Reading a nanobody interface on a leucyl/phenylalanyl-tRNA--protein transferase

A tyrosine sits in a loop just past the end of a strand, offering a partner both an aromatic face and a hydroxyl. It belongs to our target, the leucyl/phenylalanyl-tRNA--protein transferase of Chlorobaculum tepidum, and the binder is a 124-residue nanobody. Every structure here, and every gain, loss or tie, is computed rather than measured.

Target sequence: MIKVEDILRAYRHGFFPMADSREGTVSWCQPYQRAVVPLDSFRPSRSLRRVIGKKRFTIKINSVFEQVIRACSQPRSTGQETWLSEEIIKVFLKLHRLGVAHSVESWQDGELAGGLYGLSMGGAFFGESMFFFRSDASKVAFAWLVGYLKRKGYLLLDAQIMNPHLESLGAIEIPHEEYMVQLERALGKKISFV

Starting nanobody: QVQLQESGGGLVQAGESLRLSCAASGGTSSLRGMGWFRQAPGKEREFVASIDFRKQFIYAMDFVKGRFTISRDNSKNTLYLQMNSLKPEDTAVYYCAAALSSDKLTRQENYDYWGQGTQVTVSS

The predicted pose of the binder on its target:
Amino acid sequence: MIKVEDILRAYRHGFFPMADSREGTVSWCQPYQRAVVPLDSFRPSRSLRRVIGKKRFTIKINSVFEQVIRACSQPRSTGQETWLSEEIIKVFLKLHRLGVAHSVESWQDGELAGGLYGLSMGGAFFGESMFFFRSDASKVAFAWLVGYLKRKGYLLLDAQIMNPHLESLGAIEIPHEEYMVQLERALGKKISFV
Amino acid sequence: QVQLQESGGGLVQAGESLRLSCAASGGTSSLRGMGWFRQAPGKEREFVASIDFRKQFIYAMDFVKGRFTISRDNSKNTLYLQMNSLKPEDTAVYYCAAALSSDKLTRQENYDYWGQGTQVTVSS
Repeated sequence: MIKVEDILRAYRHGFFPMADSREGTVSWCQPYQRAVVPLDSFRPSRSLRRVIGKKRFTIKINSVFEQVIRACSQPRSTGQETWLSEEIIKVFLKLHRLGVAHSVESWQDGELAGGLYGLSMGGAFFGESMFFFRSDASKVAFAWLVGYLKRKGYLLLDAQIMNPHLESLGAIEIPHEEYMVQLERALGKKISFV
Repeated sequence: QVQLQESGGGLVQAGESLRLSCAASGGTSSLRGMGWFRQAPGKEREFVASIDFRKQFIYAMDFVKGRFTISRDNSKNTLYLQMNSLKPEDTAVYYCAAALSSDKLTRQENYDYWGQGTQVTVSS
């Protein structure tokens, strides 16, 4: 059984949990090249700014964390295995109750349209996963998160593993050694997400 | 035909460190990844840590994170396991393994080549 303390220790050392199926064995992953979102240089694309300007989504924080993490655990396309097991979900639900894990949610027409969840530790936010039911919903939640983290003085937005979606949002890869320097600096800050 | 030779095992006191090495030879340029497994007396062989050379990921089991570090020296085709803060429960035969193609590098059945093992004994 994964404990809260195990998660906190792992993230401080640059590891995060992965499973090879919903009921599979959990292992701890550390990429040589870490995906991060550079908070200082983040700029929403012209198309994303247009979507935000239409104000079709309402942002809420922590209103339906369990729904968010369970939506993130669903397979998105054929043949894709989720790395979120039930064991991982349970420990993140506990982290949420302890005020460490948070969700950022896009709502449209009174329904959850998309969102993301992550961990906040010091001046670091670890963006775990995103989902959407409606086009652009996760992008709007993400853009809101970046702006929020900048205003609160966060130093690091971790995204773990690069993918084309994260790349389109402005994520970059940095070597693990550089990531650990940035992480140590960020963990030295005392910031509360809420 | 890939051949793997472990070295660096031995007897140490609890709290001490060891570095295991695994020299790989033959056909090594096409390996998907390499890893370390261990088998304590009377127990099943268990995964310790691995490197996926294609994805450039390290995987590690919970019980070793923060204490064990896997790495490799590309110029010498050598995989390392740095083991710090050793405990009596770390006593086992440690095996190096190499995989040709599988991306599920935490599972022993997905490894194609195995070393003979090196004994690590941690006394209290």

Numbering runs sequentially along each chain, with no antibody scheme. The tyrosine is the target's Y32, and the strand runs from V26 to P31. The binder lies along this stretch, with backbone hydrogen bonds from its Q56, I58 and A60 to the target's Y32, Q30 and W28 respectively. Its CDR3 reaches the target's D20. Each trial mutates the baseline, meaning the best design so far.

Q: The binder's F57, in CDR2, rests against the target's C29, P31 and I161. With F57W, would you predict a stronger or weaker binder?

A: Weaker. Tryptophan keeps those contacts and also reaches the target's M18. The larger ring may fit this nonpolar patch awkwardly, so touching more need not mean fitting better.

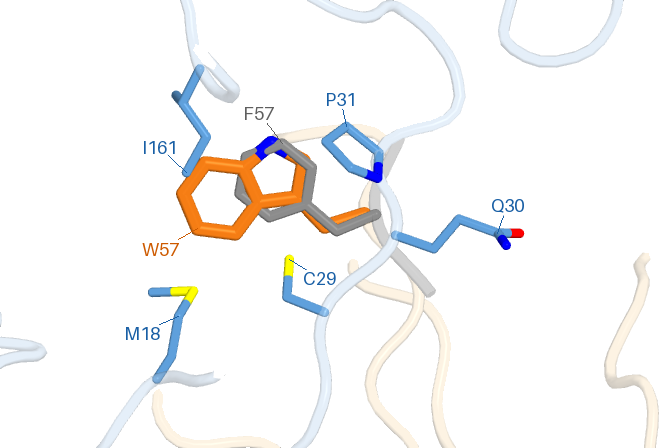
F57W near the target's M18, C29, P31 and I161, with the old side chain gray, the new one orange and target residues blue. Throughout, dashed lines are the polar contacts of just the one model drawn; a bond that most other predictions lack is treated as absent in the text.

Q: The binder's R107, in CDR3, forms a salt bridge with the target's D20. Say whether R107Q raises predicted binding.

A: It doesn't; binding is about flat. Glutamine hydrogen-bonds to D20, and the binder's I58 picks up the target's F15. A neutral donor seems able to stand in for the charge, so the baseline keeps arginine without clearly needing it.

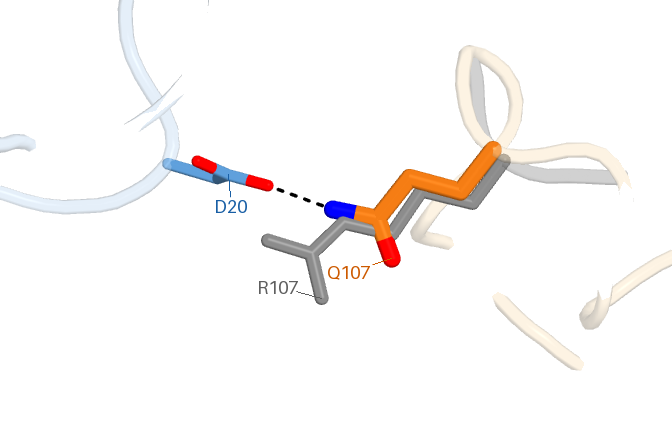
R107Q beside the target's D20.

Q: Give me a call on R107K, at the same salt bridge to the target's D20: keep, cut or indifferent?

A: Cut; predicted binding worsens. Lysine retains the charge but only grazes D20. Taken with glutamine, this suggests that making the hydrogen bond matters more than being positive.

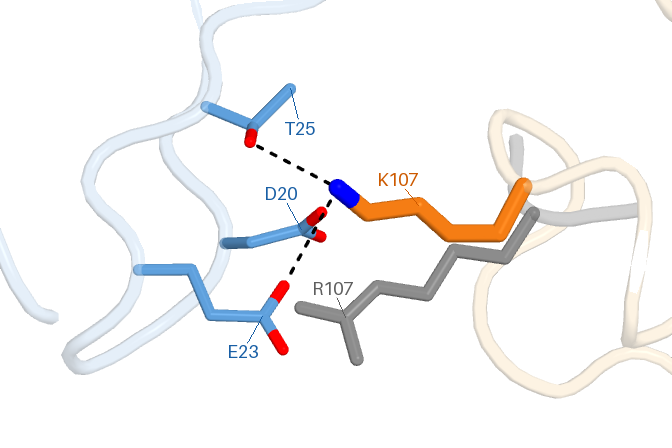
R107K with the target's D20, E23 and T25.

Q: The binder's I51, in CDR2, lies against the target's Y32, while its T106, in CDR3, just brushes the target's S27. Will I51L/T106I let the model engage the target more strongly?

A: No, far less strongly. The binder cannot be placed with confidence, so there are no new contacts to read. This trial alone cannot divide the blame between the mutations.

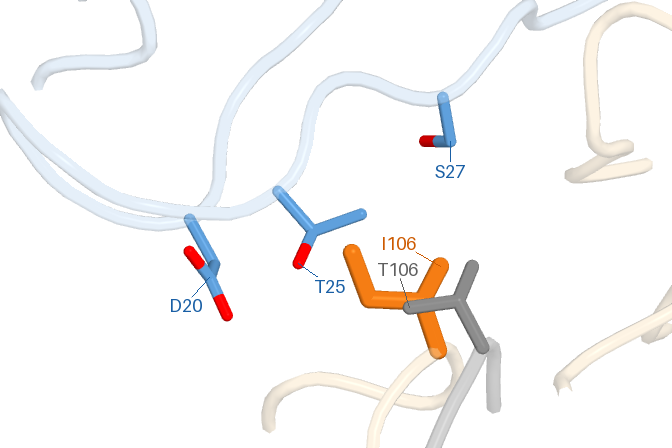
T106I, one of this trial's mutations, with the target's D20, T25 and S27.

Q: The binder's Y59, in CDR2, leans on the target's C29, and its K104, in CDR3, skims the target's D20. Does Y59K/K104Y reduce the predicted hold?

A: Yes, the hold is reduced. K59 lies against the target's S27 instead of C29, and Y104 settles against D20. Putting a charge beside nonpolar C29 could be costly, as could removing a positive charge near D20, and the pair doesn't separate them.

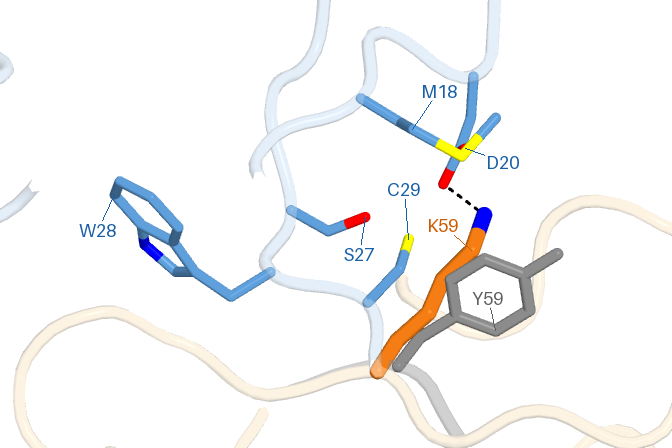
Y59K with the target's M18, D20, S27, W28 and C29.

Q: Suppose Y59D alone replaces the ring that leans on the target's C29. Would you expect a stronger or weaker binder?

A: Far weaker, and the modelled binding mode becomes uncertain. A short carboxylate is expensive to strip of water, and probably suits this nonpolar surface poorly.

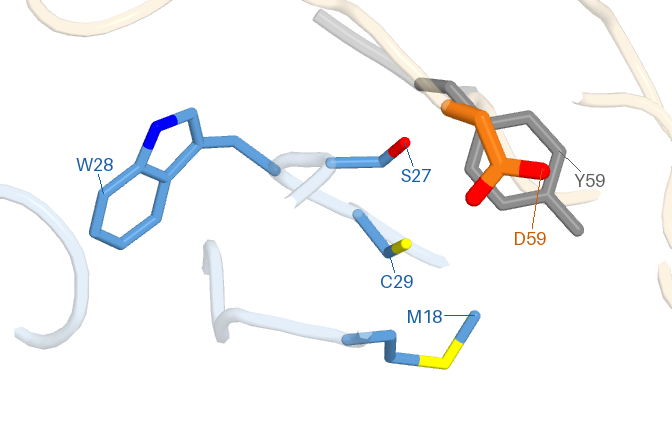
Y59D with the target's M18, S27, W28 and C29.

Q: Return to the binder's T106 and its glancing contact with the target's S27. Say whether T106I by itself raises predicted binding.

A: It doesn't; it lowers it sharply, again leaving no reliable placement. This mutation could account for the earlier I51L/T106I loss, so I51L remains unjudged. So light a contact hardly explains the drop, though the CDR3 loop's shape may be sensitive here.

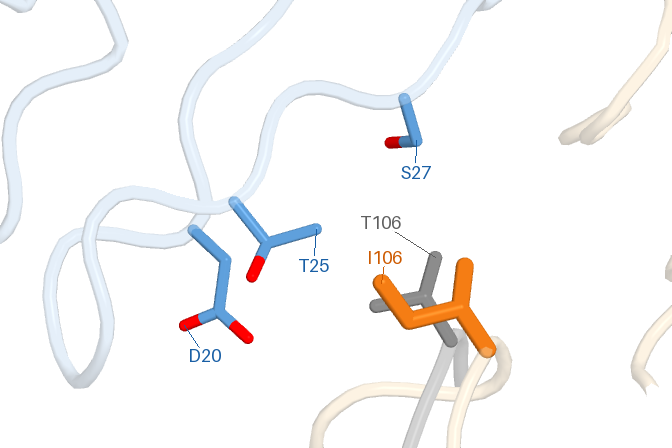
T106I with the target's D20, T25 and S27.

Q: What is your call on T106L, at that same spot near the target's S27: keep, cut or indifferent?

A: Cut; predicted binding worsens, though less than with isoleucine. Leucine does make fuller contact with S27, but a bulky hydrocarbon probably gains little against a small polar residue.

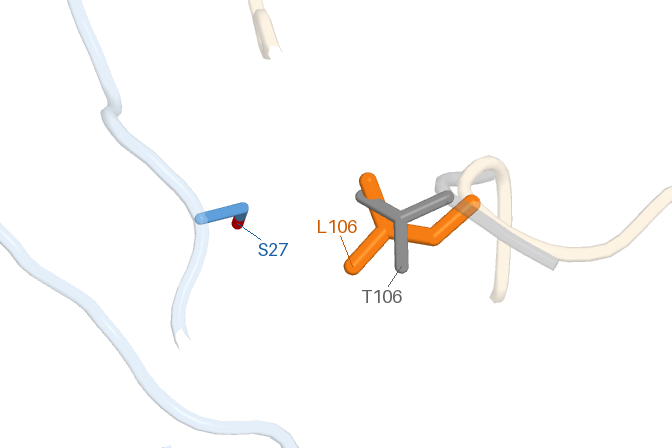
T106L beside the target's S27.

Q: The binder's I58, in CDR2, pairs its backbone with the target's Q30 and nestles against Q30 and Y32, while Y59 covers the target's C29. Will I58L/Y59N give stronger predicted engagement?

A: No, weaker, and without a trustworthy pose. Leucine favors an extended strand less than isoleucine does, and asparagine puts a polar group by C29. Either could be responsible.

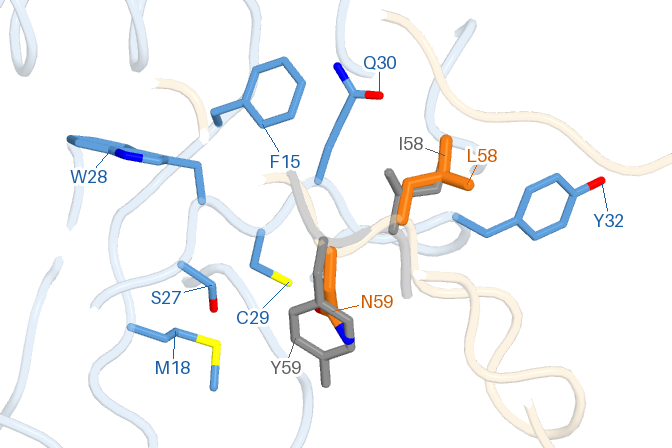
I58L/Y59N amid the target's F15, M18, S27, W28, C29, Q30 and Y32.

Q: The binder's F57 still sits on the target's C29, P31 and I161. May I ask whether F57M reduces the predicted hold?

A: No, the hold becomes firmer, and F57M enters the baseline. Methionine keeps those contacts and adds the target's Q30, while the binder's K104 moves up against the target's D20. A slimmer nonpolar chain plausibly follows this surface better than a ring does.

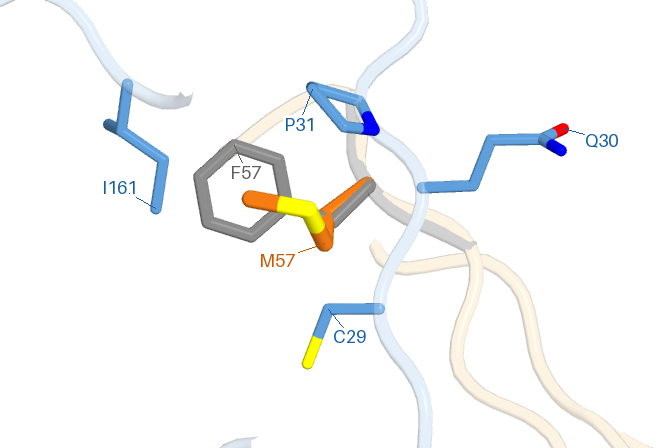
F57M with the target's C29, Q30, P31 and I161.

Q: In this baseline, the binder's Y59 still touches the target's C29. With Y59V, would you predict a stronger or weaker binder?

A: Neither; it is comparable, and tyrosine stays. Valine only brushes the target's S27, W28 and C29, and the binder's M57 and I58 stop packing against Q30. The ring seems dispensable when a nonpolar, strand-friendly residue replaces it.

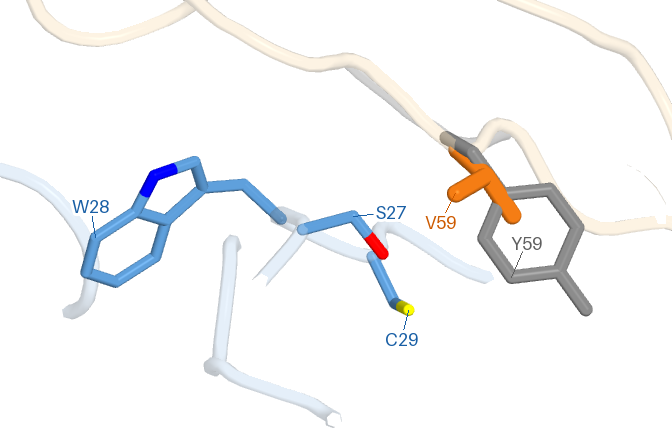
Y59V with the target's S27, W28 and C29.

Q: The binder's Y59 lies on the target's C29, and its T106 now grazes both D20 and S27. Say whether Y59F/T106P raises predicted binding.

A: It doesn't; binding is about flat, so neither is kept. F59 retains C29, and P106 just reaches S27. The binder's R107 gains packing with D20 as K104 loses it, and M57 and I58 loosen from Q30. Unless the mutations offset each other, the tyrosine hydroxyl is unnecessary and compact proline fits the loop.

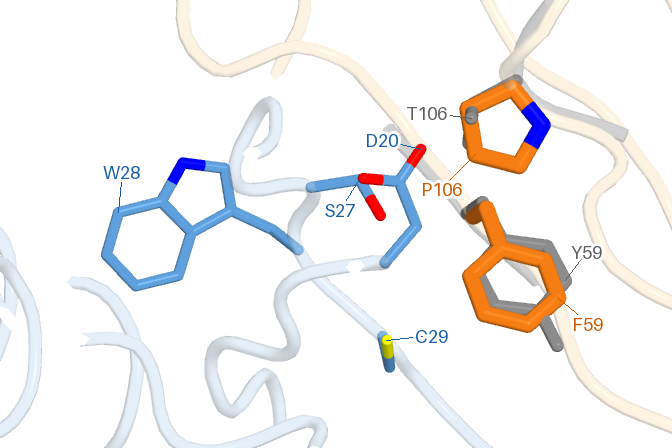
Y59F/T106P with the target's D20, S27, W28 and C29.

Q: The binder's G33, in CDR1, has no lasting target contact, whereas its M57 spans the target's C29, Q30, P31 and I161. Your call on G33A/M57I: keep, cut or indifferent?

A: Indifferent; predicted binding is about flat, and the baseline stands. A33 stays clear of the target, and I57 retains only P31 and I161. The binder's framework shifts too: F63 meets the target's F15, V64 meets D6, and D62 leaves W28. Like-charge encounters of the binder's D62 and K65 with the target's D6 and R9 disappear, so gains and losses may cancel.

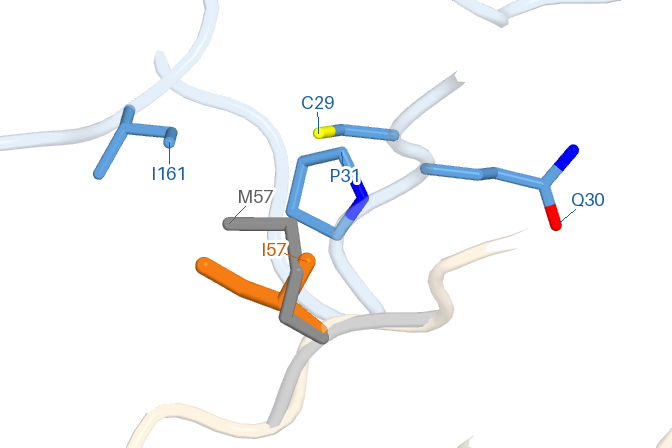
M57I with the target's C29, Q30, P31 and I161.

Q: The binder's I51 rests on the target's Y32, and its R54, also in CDR2, makes no consistent contact. Will I51T/R54K let the model engage more strongly?

A: Yes, more strongly, and both join the baseline. T51 hydrogen-bonds to Y32, while K54 still has no regular partner. Threonine keeps a branched shape and adds a hydroxyl, which is an attractive explanation, but neither mutation is tested alone.

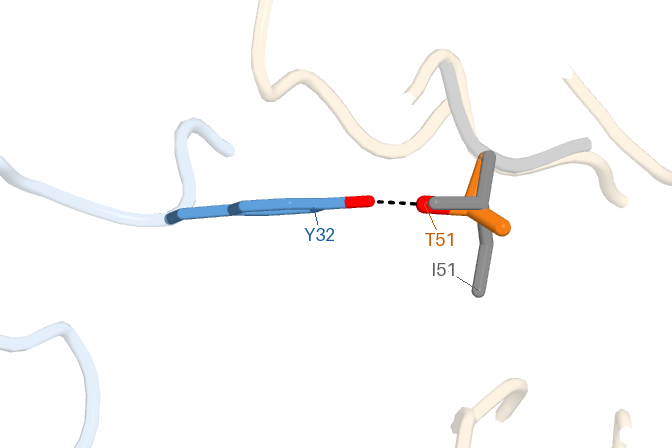
I51T beside the target's Y32.

Q: The binder's Q56, in CDR2, lies against the target's Y32 and shares a backbone hydrogen bond with it. Does Q56F reduce the predicted hold?

A: Yes, greatly. F56 preserves both the bond and the packing, and the only visible loss is between the binder's M57 and the target's Q30. The contacts don't explain a drop this large.

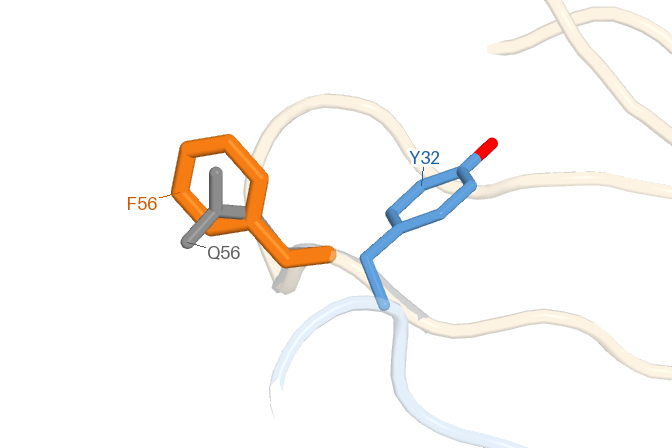
Q56F beside the target's Y32.

The best design overall carries I51T/R54K/F57M. It is predicted to bind far better than the start, with moderate confidence in the modelled interface.

Final nanobody: QVQLQESGGGLVQAGESLRLSCAASGGTSSLRGMGWFRQAPGKEREFVASTDFKKQMIYAMDFVKGRFTISRDNSKNTLYLQMNSLKPEDTAVYYCAAALSSDKLTRQENYDYWGQGTQVTVSS

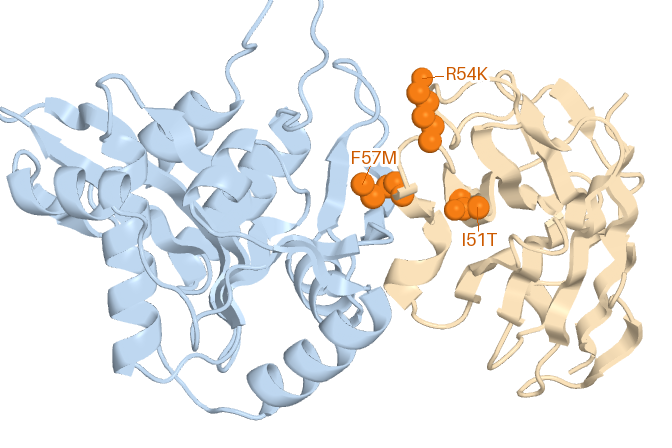
The final complex, target pale blue and binder pale orange, with side chains that differ from the start as orange spheres.

The predictions favor a binder that keeps its backbone pairing with the target's W28, Q30 and Y32, through A60, I58 and Q56, with A60 also resting on the target's F15. Binder position 57 does best with a nonpolar, nonaromatic chain over the target's P31 and I161: methionine, or possibly isoleucine. Position 59 suits tyrosine or a nonpolar substitute beside C29. Around the target's Y32, the favored set is I58, Q56 and a hydrogen-bonding T51, the last supported only alongside R54K. Position 107 wants a donor that reaches the target's D20, whether arginine or glutamine.

The predictions argue against tryptophan at 57, phenylalanine at 56, lysine at 107, isoleucine or leucine at 106, and aspartate at 59. Lysine and asparagine at 59 are suspect too, though each appears only with another mutation.